# Shaping a minibinder for a PqqD family protein

The binder covers a surface built mainly from the β-strands of a PqqD family protein from Intrasporangiaceae, together with nearby loops and one side of a helix. This surface offers an exposed strand edge for backbone hydrogen bonding and, beside it, a patch rich in valine and leucine.

Target sequence: MSDTEPVLGPDTVLVRGDLLDTYSTDDGTVVLVAGAAGHRVVRLSPLGHAVHSAVGPGRTLAELEVELVSLLGQPPTGDLSDLVRSAVHSLVDEGVVVAGQVPKDDNSGDIRS

Starting binder, 63 residues: QHRIFKEGGPPEAIRYLARALLNKLPPPGANTSVVIESKDPKKRERLAREIFRAVKEFLKSLQ

Backbone model:
């Protein structure tokens, strides 16, 4: 089922997923993700690793983009904010990062049951 | 793909998992994974930790 992707907006709060272990080398980072439906061994890209580190105890997507642009600068092509959003989607899909509830400021879709 | 082959030392399965994880170049972020499914939560965690350890040891040997 590929139609259950979470919707991520600038005010979406991101927190670290339930990771059991992490191991980093010059060739990359692998993490062990806990999950009731299944545990995962996940390889992170360098940007994925940076995103996970920057999430810390919890940050909104907008805050995360600002921090990572400040720390890493812009890439030679493209926009780092777009790459960060893409990396966050991937990490949420793998359970490495968990997207919290979008703040209820307006009627932006699946609000409440 | 459930139980890792810890008991027999299944080096080919471990090499395959490590190669698959190392050779995937997905878009930015984490997009390469091995999923460990088991109905028993204790077995699921134990098996996942054994797989993780095997992958970690393989990565260490490459450094």
């Amino acid at each position: 089922m590929s139609d259950t992707e979470p919707v991520l907006g600038p005010d979406t709060v991101l927190v670290r997923g339930d990771l059991l272990d992490t191991y980093s080398t010059d060739d990359g980072t692998v993490v062990l993700v806990a999950g009731a439906a299944g545990h995962r061994v996940v390889r992170l890209s360098p940007l994925g690793h940076a995103v996970h580190s920057a999430v810390g105890p919890g940050r909104t997507l907008a805050e995360l983009e600002v921090e990572l642009v400040s720390l890493l600068g812009q890439p030679p092509t493209g926009d780092l904010s777009d790459l960060v959003r893409s990396a966050v989607h991937s990490l949420v899909d793998e359970g490495v990062v968990v997207a919290g509830q979008v703040p209820k400021d307006d009627n932006s879709g699946d609000i409440r049951s | 793909q459930h139980r890792i082959f810890k008991e027999g030392g299944p080096p080919e399965a471990i090499r395959y998992l490590a190669r698959a994880l190392l050779n995937k170049l997905p878009p930015p972020g984490a997009n390469t994974s091995v999923v460990i499914e088991s109905k028993d939560p204790k077995k699921r965690e134990r098996l996942a930790r054994e797989i993780f350890r095997a992958v970690k040891e393989f990565l260490k040997s490459l450094q």

The binder's second strand pairs with the target strand running from H39 to R43, while its second helix lies across the face of the target's sheet. All structures and binding outcomes here come from computation, and none has been measured in an experiment. Each candidate makes changes to the binder and is compared with the current lead, which at first is the starting design.

## Candidate 1: A48L

What happens when an alanine in the binder's second helix grows to leucine?

Prediction: The change is computed to be strongly unfavorable. Binder A48 rests against target H39, and with leucine there the binder has no reliably predicted placement. The likely reason is that a space suited to a methyl group cannot take a bulky, branched side chain.

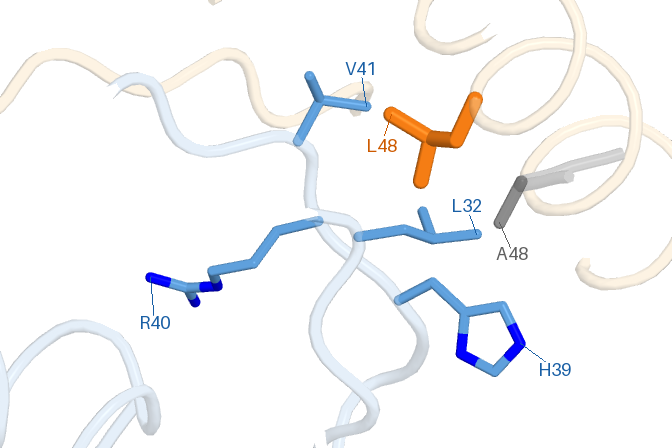
A48L beside target L32, H39, R40 and V41, with the old side chain gray, the new one orange and target residues blue. Here and below, any dashes link polar atoms that lie close in one sampled model; the text goes by what most predictions agree on, which may be fewer bonds.

## Candidate 2: P28M+K56I

How does the binder fare with methionine in its loop and isoleucine in its second helix?

Prediction: The pair is predicted to be harmless but brings no gain, so it is not kept. Binder M28 reaches target L83, where proline only grazed target S45, and I56 leans on target Y23 as lysine did. Other contacts come and go, perhaps cancelling out: binder R49 gains a salt bridge to target D21, while binder Q63 loses its hydrogen bond to target D27.

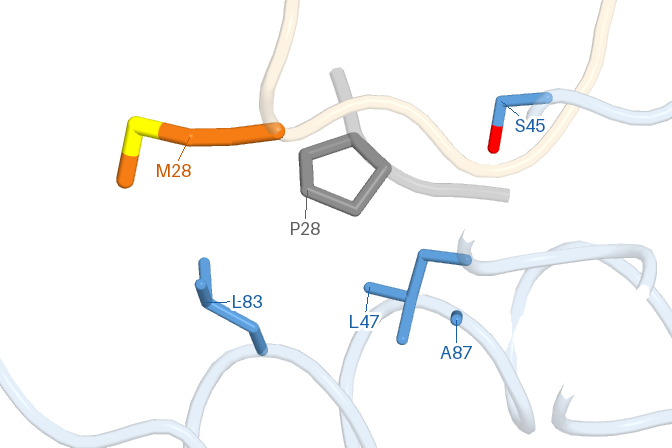
P28M with target S45, L47, L83 and A87.

## Candidate 3: A30L

Does a larger nonpolar side chain matter at this loop position?

Prediction: Leucine is computed to be neutral, and the current lead stays. Binder A30 only brushes target S45 and S90, whereas L30 hydrogen-bonds to S45 through its backbone. The added carbons find no steady partner, which may explain why so little changes.

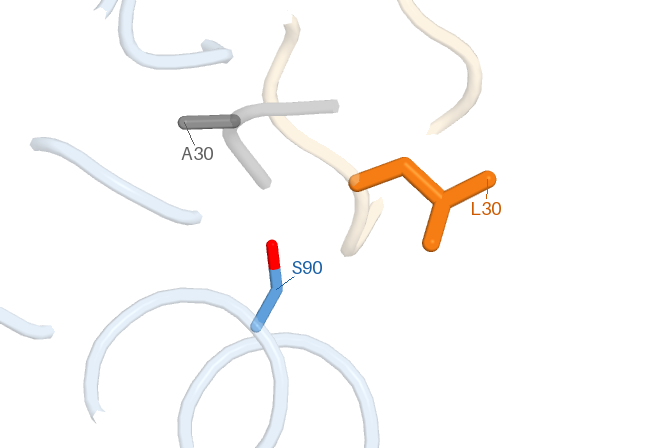
A30L near target S90, with the old binder overlaid on the new pose.

## Candidate 4: A30T

What about a small polar side chain at the same position?

Prediction: Threonine makes essentially no computed difference and is not adopted. Like alanine, it skims target S45 and S90, and its hydroxyl gains no lasting hydrogen bond to the target.

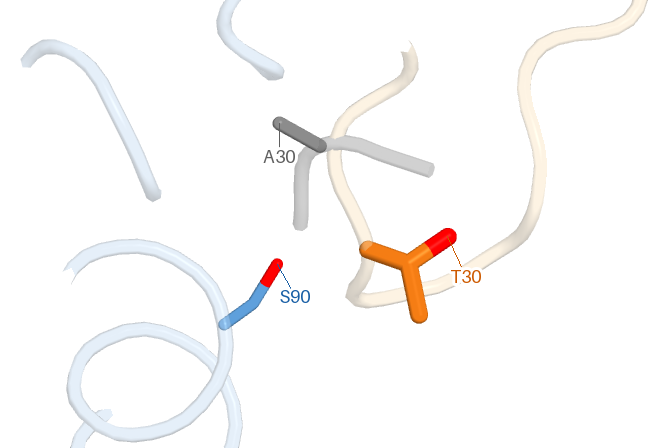
A30T near target S90, with the old binder overlaid on the new pose.

## Candidate 5: T32M+R44N

What follows from methionine in the pairing strand and asparagine in the second helix?

Prediction: Together they are predicted to be harmful. Binder M32 keeps threonine's backbone bond with target R43. Binder R44 hydrogen-bonds to the backbone of target G35 and A36, but the shorter N44 loses those bonds and scarcely reaches target G38 and H39. Lost reach is a plausible cause, though neither change is tested alone.

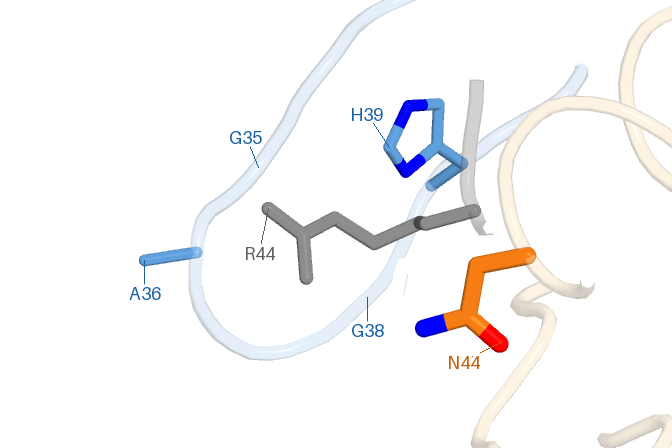
R44N with target G35, A36, G38 and H39.

## Candidate 6: A30Q+I36D

How do glutamine in the loop and aspartate in the pairing strand affect the design?

Prediction: This combination is computed to be unfavorable. Binder Q30 adds a backbone bond to target S45, but D36 gives up isoleucine's backbone pairing with target H39, and binder R44 lets go of target G35 and A36. Aspartate is a poor strand former and may loosen this end of the interface.

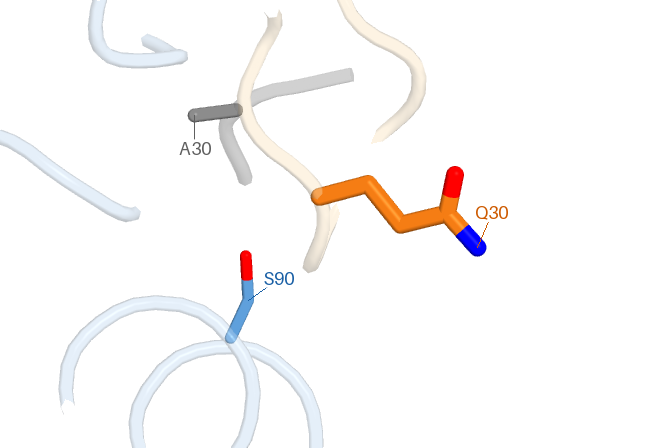
A30Q near target S90, with the old binder overlaid on the new pose.

## Candidate 7: F52K

What does lysine do in place of the second helix's phenylalanine at position 52?

Prediction: It is predicted to be very harmful. Binder F52 spreads its ring over target D21, T22, V30, V31, L32 and V41, while the lysine variant yields no trustworthy complex. Lysine probably both fills this largely nonpolar patch poorly and pays a price for burying its charge.

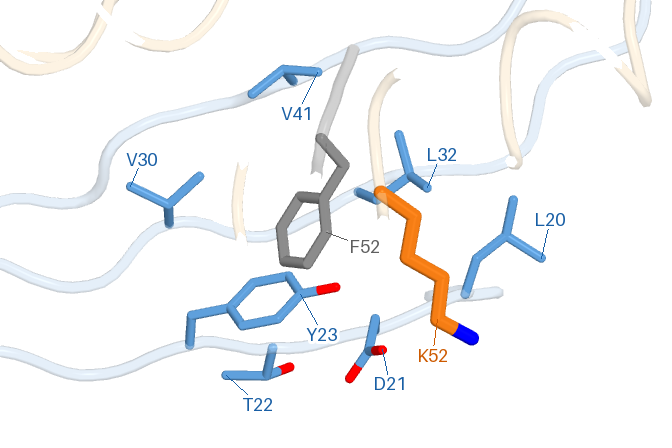
F52K among target L20, D21, T22, Y23, V30, L32 and V41.

## Candidate 8: A20S+G29E

What comes of serine in the first helix and glutamate in the loop?

Prediction: The pair is computed to be favorable and becomes the current lead. Binder position 20 has no steady target contact before or after, and position 29 remains at the fringe, near target S45. Elsewhere, binder L21 gains a backbone bond to target R43, and binder V35 meets target G38. The benefit may be indirect, since the changed residues' own contacts do not explain it.

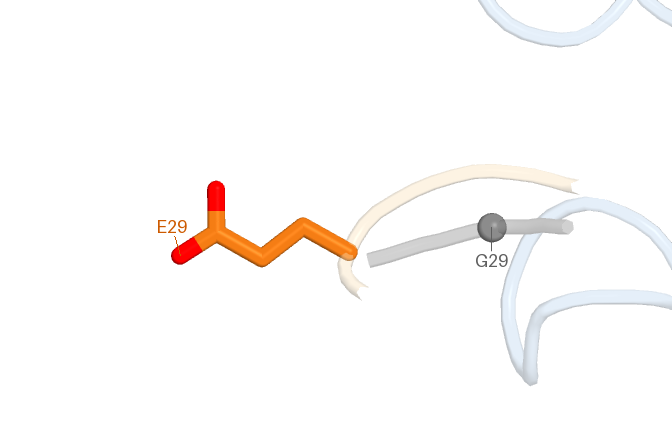
G29E, with the old binder overlaid on the new pose and no target residue close enough to draw.

## Candidate 9: N23Y+I36Y

How does the design respond to tyrosines in the loop and the pairing strand?

Prediction: The computed effect is strongly unfavorable. In the current lead, binder N23 hardly meets target R43, while binder I36 pairs with the backbone of target H39. With both tyrosines, no dependable binding arrangement emerges. Alongside candidate 6, this hints that position 36 prefers a β-branched, strand-forming residue, although both candidates carry a second change.

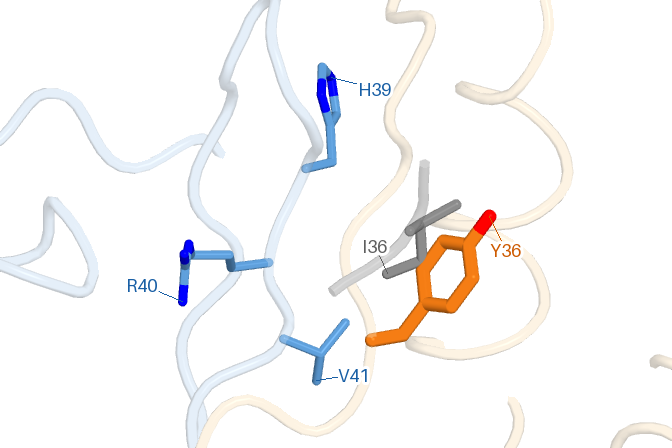
I36Y with target H39, R40 and V41, the variant overlaid on the earlier design's pose.

## Candidate 10: I51M+V55T

What is the effect of methionine and threonine one turn apart in the second helix?

Prediction: These changes are predicted to be helpful, and both join the current lead. Binder M51 retains isoleucine's contact with target V41, and T55 touches target V30 and V41, where valine touched only V30. Binder N31 also gains a backbone bond to target S90, and binder L59 meets target G28. Flexible methionine and valine-sized threonine may seat the helix more snugly, but their contributions cannot be separated.

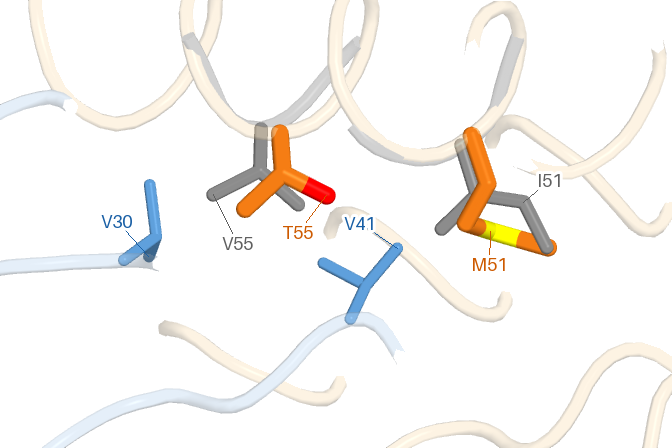
I51M+V55T with target V30 and V41.

## Candidate 11: V34Y+F52Y

What if tyrosine replaces both a strand valine and the helix phenylalanine?

Prediction: The result is computed to be highly unfavorable. Binder Y34 preserves the backbone bond with target V41. Binder Y52 keeps most of phenylalanine's packing and adds hydrogen bonds to target D21 and the backbone of target T22 and Y23. However, binder L21 parts from target V41, and binder V35 from target G38. Crowding at position 34 or the cost of burying a hydroxyl at 52 could outweigh the new bonds.

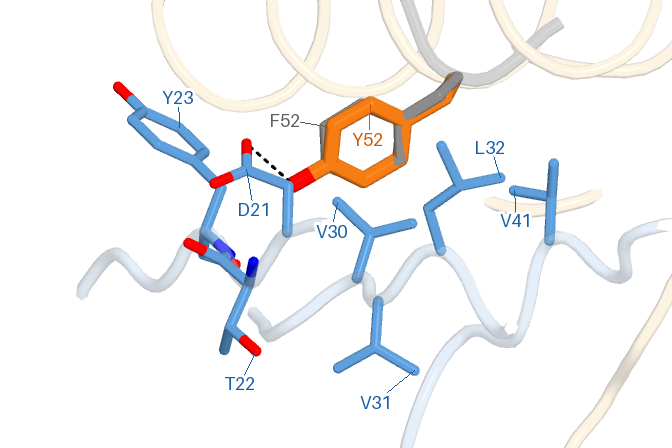
F52Y among target D21, T22, Y23, V30, V31, L32 and V41.

## Candidate 12: P28G

What happens when the loop's rigid proline becomes flexible glycine?

Prediction: Glycine is predicted to be helpful and is carried into the current lead. Position 28 loses its backbone bond to target S45, but binder E29 and A30 each form one, and A30 settles against target A87. Although binder N31 gives up bonds to target S45 and S90, the freer loop seems to find a better overall fit.

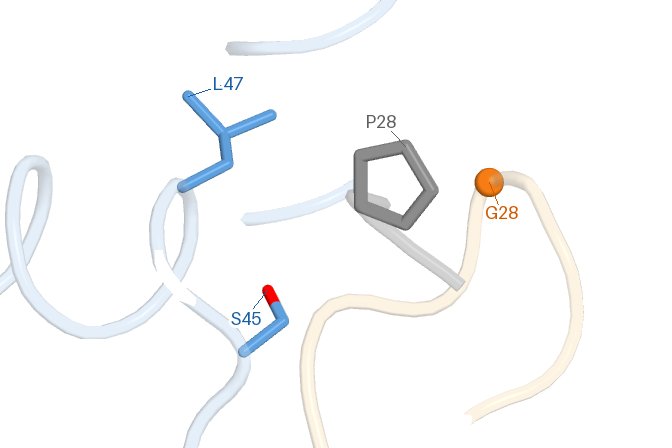
P28G with target S45 and L47.

## Candidate 13: A48N

How does a polar amide compare with alanine in the second helix?

Prediction: Asparagine is computed to be strongly unfavorable. It keeps alanine's contact with target H39 and adds a hydrogen bond to that residue's backbone. Meanwhile, binder I36 loses its own pairing with target H39, and binder R44 its bonds to target G35 and A36. Since nonpolar leucine also fares badly here, size is the likeliest shared problem.

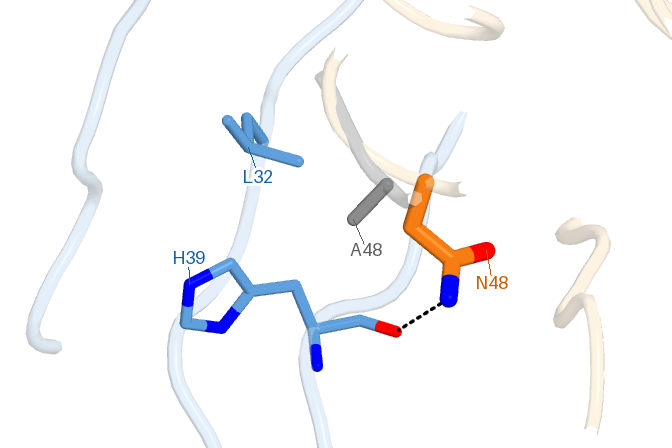
A48N with target L32 and H39.

## Candidate 14: E29G+R49A

What results from trimming two charged side chains to glycine and alanine?

Prediction: The pair is predicted to be harmful. Binder G29 maintains the backbone bond to target S45, but A49 cannot reach target L32 as arginine does, and binder R44 loses a hydrogen bond to target H39. The missing packing may be responsible, though consecutive glycines could also leave the loop too mobile.

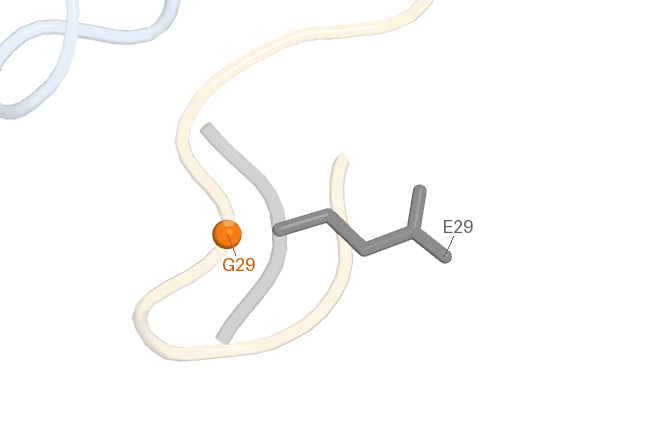
E29G, with no target residue close enough to draw.

## Candidate 15: A30S+S33L

How do serine in the loop and leucine in the pairing strand play out?

Prediction: They are computed to be very unfavorable. Binder S30 rests on target L44, losing alanine's contacts with target S45 and A87. Binder S33 touches target V42 and hydrogen-bonds to target E94, whereas L33 pairs with the backbone of target V41. Binder N31 now pairs with target R43. Those partners belong to binder V34 and T32 in the current lead, suggesting that the strand slips by one residue.

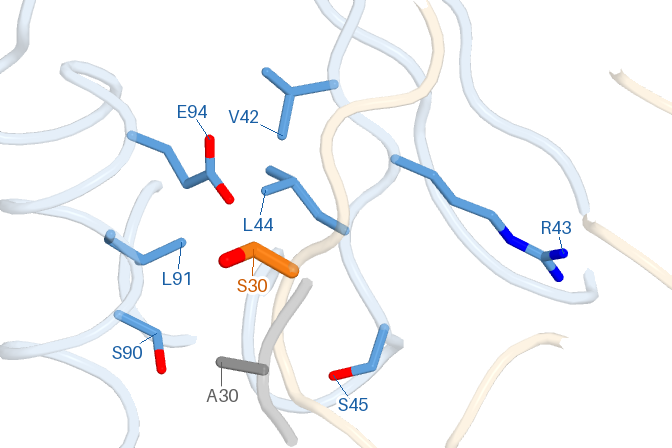
A30S with target V42, R43, L44, S45, S90, L91 and E94.

## Candidate 16: T32D+F52K

What do aspartate in the pairing strand and lysine in the second helix do together?

Prediction: The combination is predicted to be severely harmful. Binder T32 normally pairs with target R43 and binder F52 covers the nonpolar patch, but this variant cannot be placed with confidence. F52K alone has the same effect in candidate 7, so it probably suffices here, leaving the role of T32D unknown.

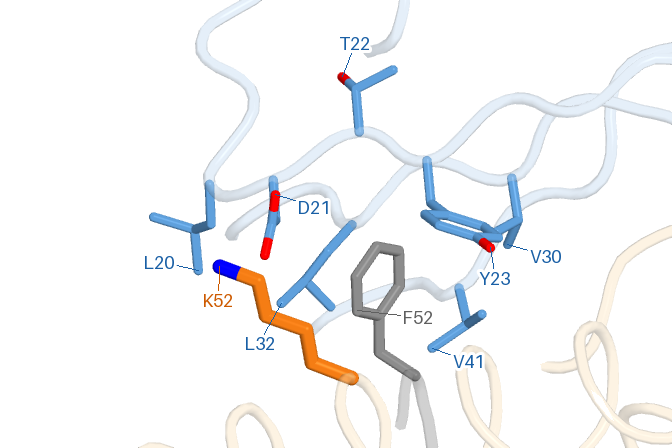
F52K with target L20, D21, T22, Y23, V30, L32 and V41, the variant overlaid on the earlier design's pose.

## The resulting design: A20S+P28G+G29E+I51M+V55T

Candidate 12 is the best overall. It is computed to be far more favorable than the start, and its interface is predicted with confidence.

Final sequence: QHRIFKEGGPPEAIRYLARSLLNKLPPGEANTSVVIESKDPKKRERLAREMFRATKEFLKSLQ

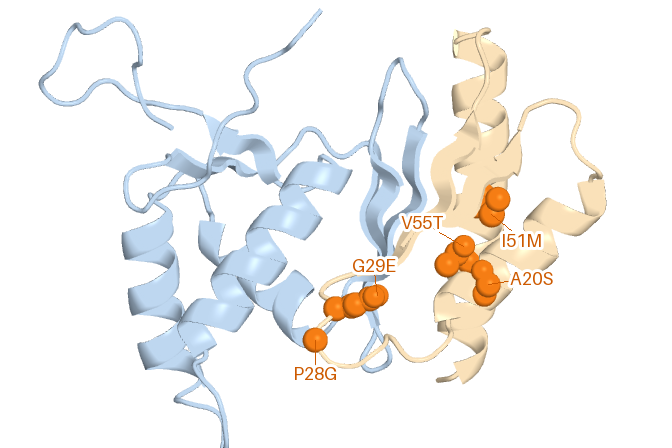
The whole final complex, with the target pale blue, the binder pale orange and side chains that differ from the start as orange spheres.

## What this target wants from a binder

The predictions favor a strand held in register, with binder T32, V34 and I36 pairing with target R43, V41 and H39. All three are β-branched, a shape that suits strands, and the small, polar binder S33 reaches target E94. Candidates that put bulk or charge into this strand all fare worse, though each also carries another change.

On the second helix, the clearest preferences are a tiny alanine at 48, against target H39, and a nonpolar phenylalanine at 52, over target V30, L32 and V41. Paired changes more tentatively support long arginines at 44 and 49, and methionine at 51 together with threonine at 55.

The loop tolerates several side chains and is predicted to do best with glycine at 28, which appears to let its neighbors bond to target S45. Binder S20 and E29 are favored as a pair, for unclear reasons. Above all, the predictions argue against enlarging position 48, placing lysine's charge at 52, or gaining side-chain hydrogen bonds at the expense of strand pairing and close packing.